Side-chain replacements in a nanobody against the chaperone NapD

Target, NapD from Oxalobacteraceae: MLPPSVARSAQDDTDIHIAGLIVHASRTELAAVRSHIALLPKAIVHAADADGRMVVTLETDSSQRALDCMDALRALPGVLNVALVYQHAEPAAAMDEEVE

Starting nanobody: QVQLQESGGGLVQAGGSLRLSCTTSGFTFSDYIESWFRQAPGEEREFVGAINGGSGRTDYADSVKGRFTISRDNAKNTFYLQMNSLKTEDTAVYYCAALDIRPNLYPRWSSYIYWGQGTQVTVSS

Structure prediction before any mutation:
């Protein structure tokens, strides 16, 4: 448990939440949806097919933030579906370690 | 409330250039994505390009890459579409739009995208 006043350890105070999504956009809106997602902070479009399905990951500071982003994506014109297919959290310090 | 107003549309010859402006109000800057769309008569609205208002990163539809550039002036809450090497198929009403990507501030029951009223661009041959 990480109480705010006690938990000032950098590694234990923040988790990074990774959400994996399938976003399905209509063919006519696919370009807009893909570009809006690609421009989000900490979002990556990993694949998109001709049918308008995209594999997307979001890095957020909470599960609630990821759900809120999914709701925003569902409100975009031409988005037919947003499904959460994967979610986990890990300590922020582990994500920041340099690879040598 | 959030408002967007396009300006700068007009008549231009093919091969020419035109710069559109979108002045916004009611925005607090961070995590917004600002976009340009266009719609020709009898066609569906087409995405043109977008800019992340915080980072300044841009992305464009294939049909305009290399000819159009989006930029911003955060101090004026204004973003721009510079259109070069214009073609007759670029003739359309151009709309600016803003996507609220800050979940803590978006309305629970409403659209997350806001639209301007449009400005006409006509490219003559």
């Amino acid at each position: 448990m990480l109480p705010p006043s006690v938990a000032r350890s950098a590694q234990d105070d923040t988790d990074i939440h990774i959400a994996g999504l399938i976003v399905h956009a209509s063919r006519t809106e696919l370009a807009a949806v893909r570009s809006h997602i690609a421009l989000l902070p900490k979002a990556i479009v990993h694949a998109a097919d001709a049918d308008g399905r995209m594999v997307v990951t979001l890095e957020t500071d909470s599960s609630q933030r990821a759900l809120d982003c999914m709701d925003a994506l569902r409100a975009l014109p031409g988005v037919l579906n947003v499904a959460l297919v994967y979610q986990h959290a890990e300590p922020a310090a582990a994500m920041d370690e340099e690879v040598e | 409330q959030v408002q967007l107003q396009e300006s700068g549309g007009g008549l231009v010859q093919a091969g020419g250039s035109l710069r559109l402006s979108c002045t916004t109000s009611g925005f607090t800057f961070s995590d917004y994505i600002e976009s340009w769309f266009r719609q020709a008569p009898g066609e569906e609205r087409e995405f043109v390009g977008a800019i992340n208002g915080g980072s300044g990163r841009t992305d464009y539809a294939d049909s305009v890459k290399g000819r159009f550039t989006i930029s911003r002036d955060n101090a004026k809450n204004t973003f721009y579409l510079q259109m070069n090497s214009l073609k007759t198929e670029d003739t359309a009403v151009y709309y600016c739009a803003a996507l609220d990507i800050r979940p803590n501030l978006y309305p629970r029951w409403s659209s997350y995208i806001y639209w301007g009223q449009g400005t006409q661009v006509t490219v003559s041959s």

The site on NapD spans two helical stretches, T28 to L39 and R65 to A75, and the loop residues L40, P41, L76 and P77. Much of it is nonpolar. Numbering runs sequentially along each chain, and every replacement is made in the binder, on the current lead. All structures and binding effects here are computed, not measured.

1. What comes of I to T at position 33, where the CDR1 isoleucine rests against target H36, L39 and L40? Predicted affinity falls sharply. No reliable pose emerges, possibly because threonine is too small and polar to cover the leucines.

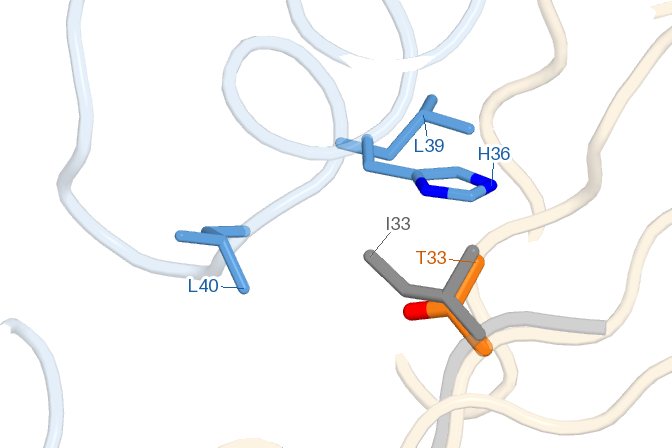
I to T at position 33, overlaid on the earlier pose, with the old side chain gray, the new one orange and target H36, L39 and L40 blue. The close-ups each come from a single predicted structure, whose polar contacts are dashed; the description keeps to bonds found in a majority of the models.

2. What about N to F at position 104, a CDR3 asparagine that only grazes target R65? Computed binding goes up greatly, and this becomes the current lead. The phenylalanine lies against target L40, P41, C69, A72 and L73, probably burying a hydrophobic patch that asparagine leaves uncovered.

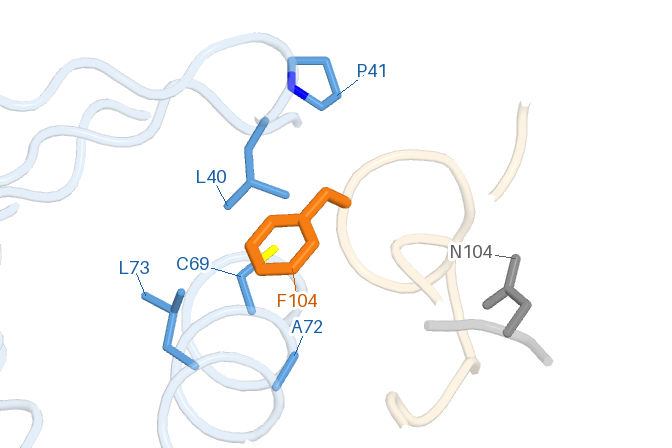
N to F at position 104, overlaid on the new pose, with target L40, P41, C69, A72 and L73.

3. How do A to Y at position 50, I to L at position 51 and F to T at position 104 fare? The first two old residues brush target L39, while F104 covers the hydrophobic patch. The variant ranks far lower and has no dependable pose. Losing the ring is a plausible cause, though crowding by tyrosine could contribute.

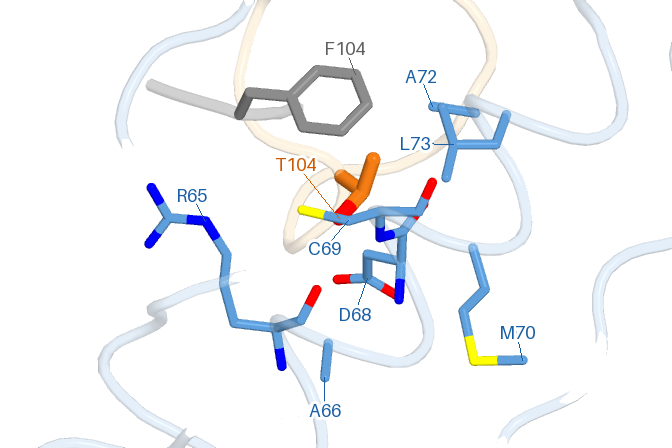
F to T at position 104, overlaid on the earlier pose near target C69, A72 and L73.

4. What follows from S to T at position 35, F to L at position 104 and R to K at position 108? Binder S35 and R108 lightly touch target H36 and D68, respectively, and F104 occupies the patch. Predicted affinity is lower. T35 hydrogen-bonds to target H36 and K108 has no lasting contact. L104 misses target P41 and L73, suggesting that leucine fills the patch less fully.

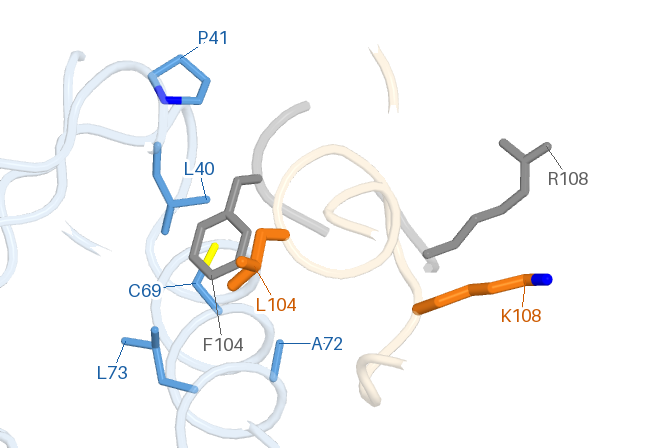
F to L at position 104 and R to K at position 108, with target L40, P41, C69, A72 and L73.

5. Does I to Q at position 113 matter, where CDR3 leans on target P77? Computed binding goes down. Glutamine still reaches P77, but framework F37 loses target H36 and E44 loses target T28, so the cost may be indirect.

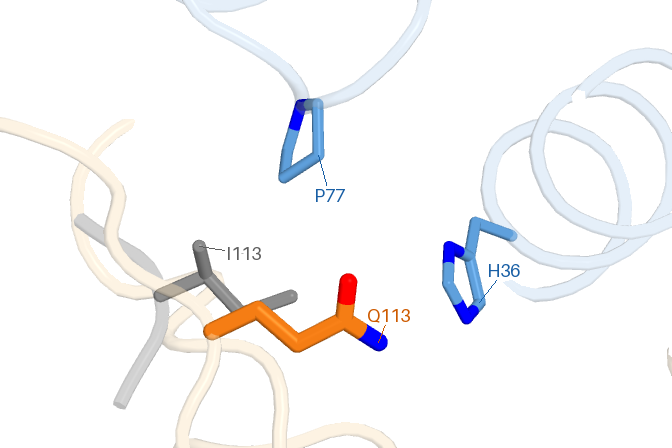
I to Q at position 113, with target H36 and P77.

6. What does S to V at position 111 do, where serine sits against target A72? Predicted affinity is about level, and the current lead stays. Valine also reaches target A75 and L76, but contacts lost elsewhere with target H36 and L40 may offset this.

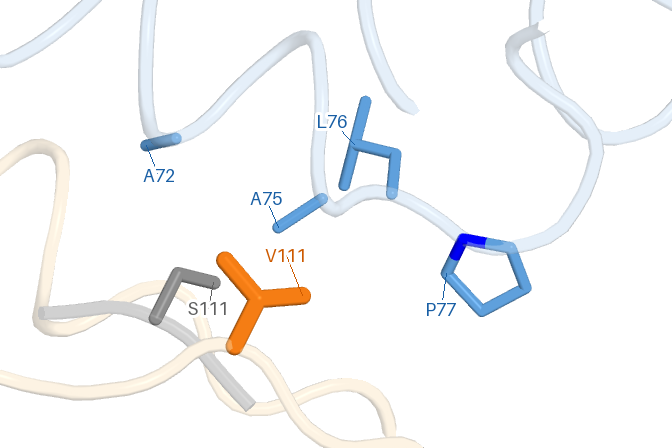
S to V at position 111, with target A72, A75, L76 and P77.

7. How does CDR3 take L to I at position 105, Y to F at position 106 and S to D at position 111? The L105 backbone hydrogen-bonds to target R65, Y106 skims that arginine, and S111 meets target A72. The set is computed to be strongly unfavorable. Both I105 and F106 bond to R65 through their backbones, while D111 makes no stable contact. A charge beside nonpolar surface may be costly, but its effect is not isolated.

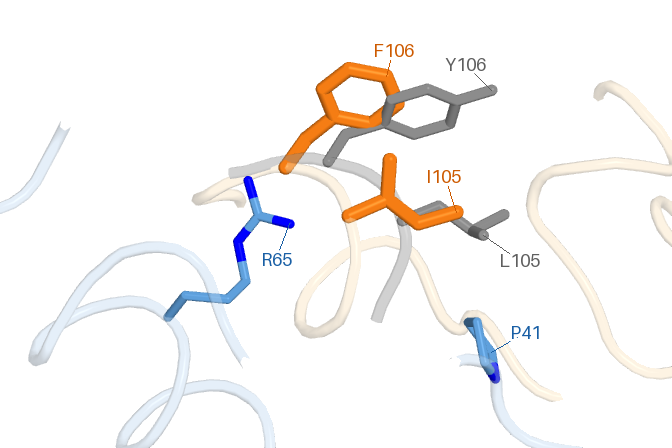
L to I at position 105 and Y to F at position 106, with target P41 and R65.

8. And E to F at position 34, a CDR1 residue with no persistent target contact? Computed binding hardly moves, and the replacement is not kept. Phenylalanine does not engage NapD either, which likely explains the indifference.

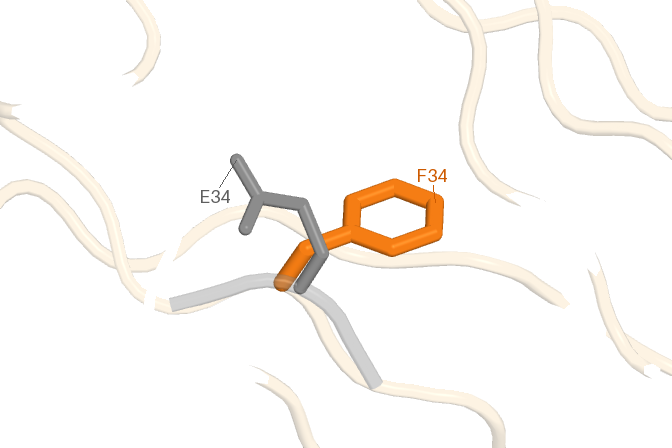
E to F at position 34, with no target residue near enough to draw.

9. What happens with P to E at position 103, F to W at position 104 and Y to V at position 106? P103 touches target A72 and bonds through its backbone to target R65, F104 fills the patch, and Y106 grazes R65. Predicted affinity falls. Tryptophan keeps the patch, reaches target L58 and hydrogen-bonds to the target P41 backbone, whereas E103 and V106 hold no steady contact. The loss may therefore come from these neighbors, but tryptophan is not tested alone.

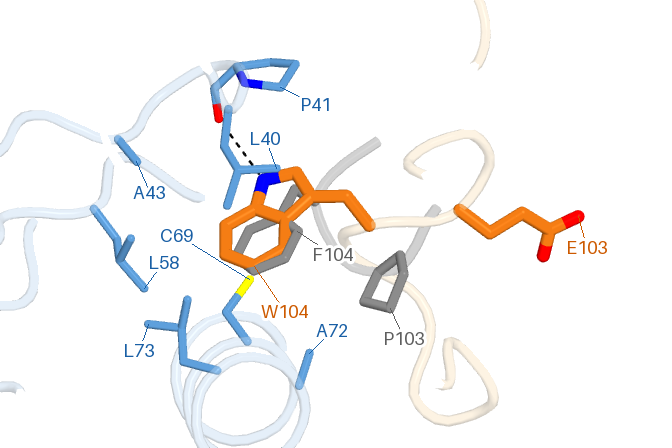
F to W at position 104 and P to E at position 103, with target L40, P41, L58, C69, A72 and L73.

10. Where do N to W at position 52, R to I at position 57 and Y to D at position 106 leave the design? In CDR2, N52 and R57 hydrogen-bond to the target backbone at L39 and A38, respectively, while Y106 brushes target R65. It ranks much lower. No trustworthy pose results, perhaps partly because the new side chains cannot reproduce those bonds.

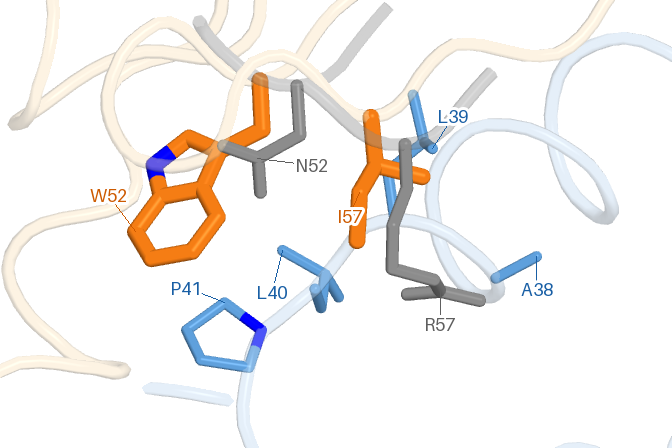
N to W at position 52 and R to I at position 57, with target A38, L39, L40 and P41.

11. What of Y to N at position 106 alone, at the edge of target R65? Computed binding goes down steeply. N106 forms a backbone hydrogen bond to R65, and nearby binder residues gain target Q64 and C69, so the contacts do not explain the drop.

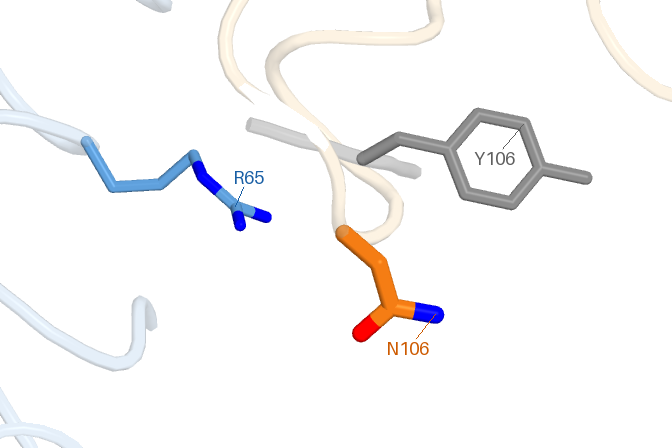
Y to N at position 106, with target R65.

12. How do D to E at position 59, S to G at position 111 and I to P at position 113 play out? D59 hydrogen-bonds to target S35 and touches L39, while S111 and I113 meet target A72 and P77. Predicted affinity is far lower. E59 keeps contact but lacks the hydrogen bond, G111 disengages, and P113 shifts to target A75. The missing bond and an altered CDR3 backbone could both matter.

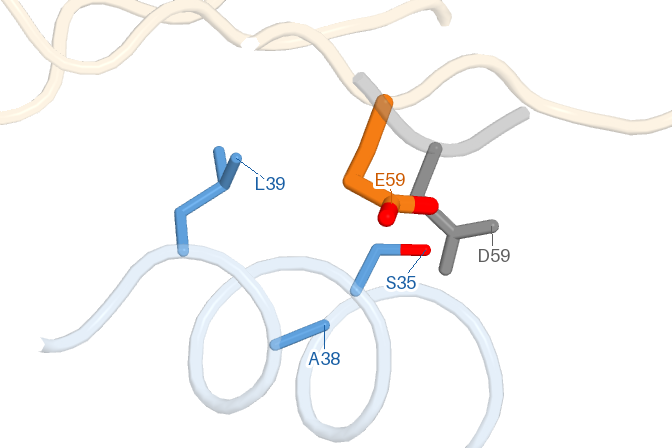
D to E at position 59, with target S35, A38 and L39.

13. What is the effect of I to D at position 33, where isoleucine meets target H36, L39 and L40? It is computed to be highly unfavorable, with no reliable pose. As with threonine, a small polar group seems poorly suited to these leucines.

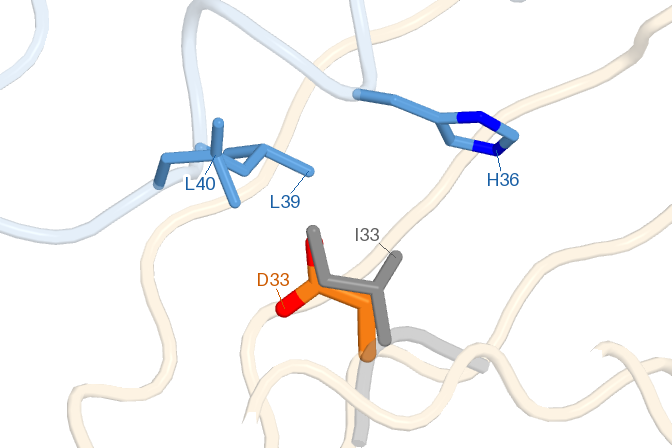
I to D at position 33, with target H36, L39 and L40.

14. What about I to Y at position 33, A to F at position 50 and D to Y at position 59? All three old residues border target L39, A50 only faintly, and D59 bonds to target S35. Predicted affinity falls a long way, and the pose is uncertain. Three rings may overcrowd this part of the helix.

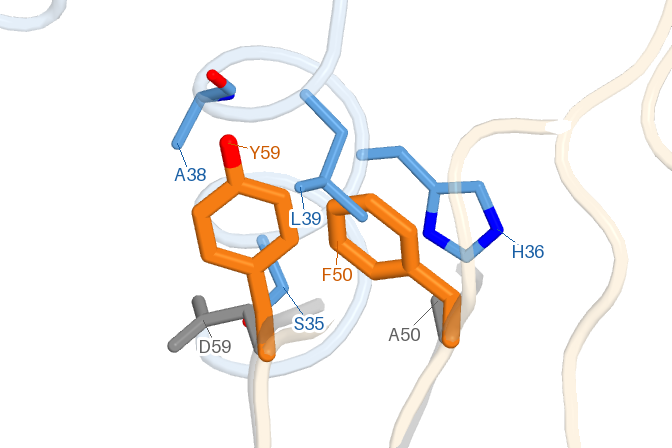
D to Y at position 59 and A to F at position 50, overlaid on the earlier pose with target S35, H36, A38 and L39.

15. What results from W to G at position 109, S to V at position 111 and I to Q at position 113? W109 has no regular target contact, while S111 and I113 rest on target A72 and P77. Predicted affinity rises, and all three pass into the current lead. G109 stays clear, V111 spans target A72, A75 and L76, and Q113 keeps P77. Binder L99 and F104 gain target P77 and L76, respectively. Since neither V111 nor Q113 helps alone, glycine may let the loop settle differently around them, though no step isolates it.

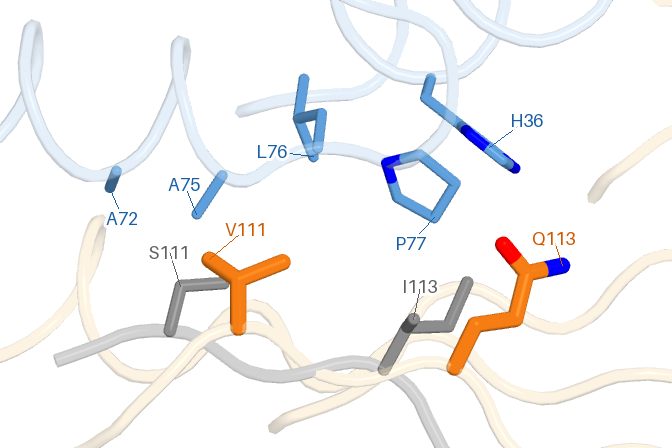
S to V at position 111 and I to Q at position 113, with target H36, A72, A75, L76 and P77.

16. How does Q to M at position 113 compare, with glutamine lying against target P77? It ranks about the same, so glutamine stays. Methionine touches target H36 as well as P77, but the added contact apparently counts for little.

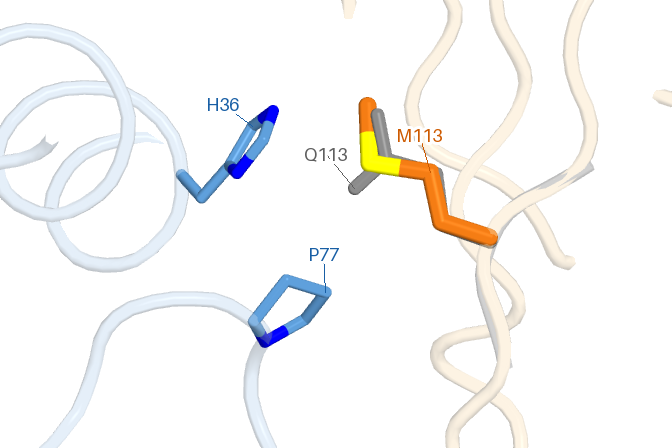
Q to M at position 113, with target H36 and P77.

17. What do R to K at position 57, D to P at position 59 and L to G at position 105 bring? R57 bonds to the target A38 backbone, D59 bonds to target S35, and L105 rests on target P41. Computed binding goes down heavily, leaving no credible pose. Proline cannot supply aspartate's hydrogen bond and glycine has no side chain to pack, so several losses probably add up.

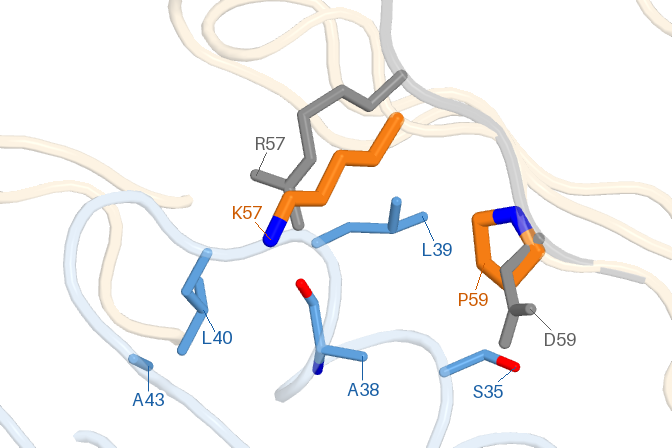
R to K at position 57 and D to P at position 59, overlaid on the earlier pose with target S35, A38, L39 and L40.

The best design overall comes from step 15. It carries F104, G109, V111 and Q113, has a confidently modelled interface, and is far higher in predicted affinity than the start.

Its sequence: QVQLQESGGGLVQAGGSLRLSCTTSGFTFSDYIESWFRQAPGEEREFVGAINGGSGRTDYADSVKGRFTISRDNAKNTFYLQMNSLKTEDTAVYYCAALDIRPFLYPRGSVYQYWGQGTQVTVSS

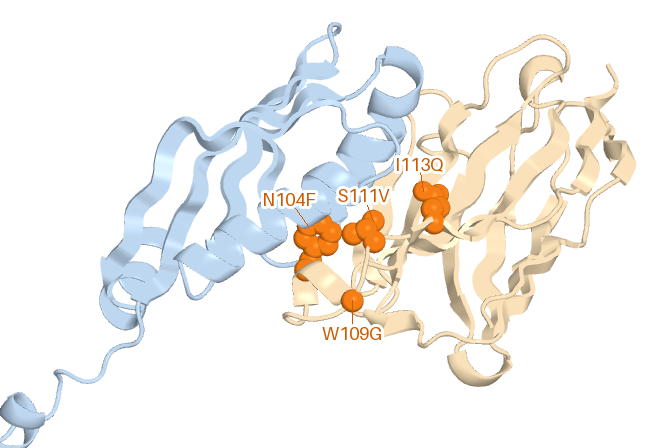
The whole final complex, with NapD pale blue, the binder pale orange and side chains that differ from the start as orange spheres.

The predictions favor, most clearly, an aromatic ring at binder position 104, set among target L40, C69, A72, L73 and L76. They also favor isoleucine at 33 against target H36 and L39. Binder L99 and V111 extend the nonpolar contact around target L76, although V111 brings a predicted gain only together with G109 and Q113. Along the first helix, the favored designs keep binder N52, R57 and D59 for hydrogen bonds to the target backbone and S35, with framework F37 and F47 against target A32. Tyrosine is favored over asparagine at 106, for reasons that remain unclear.

The predictions argue against small polar or charged residues at 33. With less certainty, because the replacements come in groups, they also disfavor smaller side chains at 104, bulky rings at 50 and 59, aspartate at 111, and giving up the CDR2 hydrogen bonds.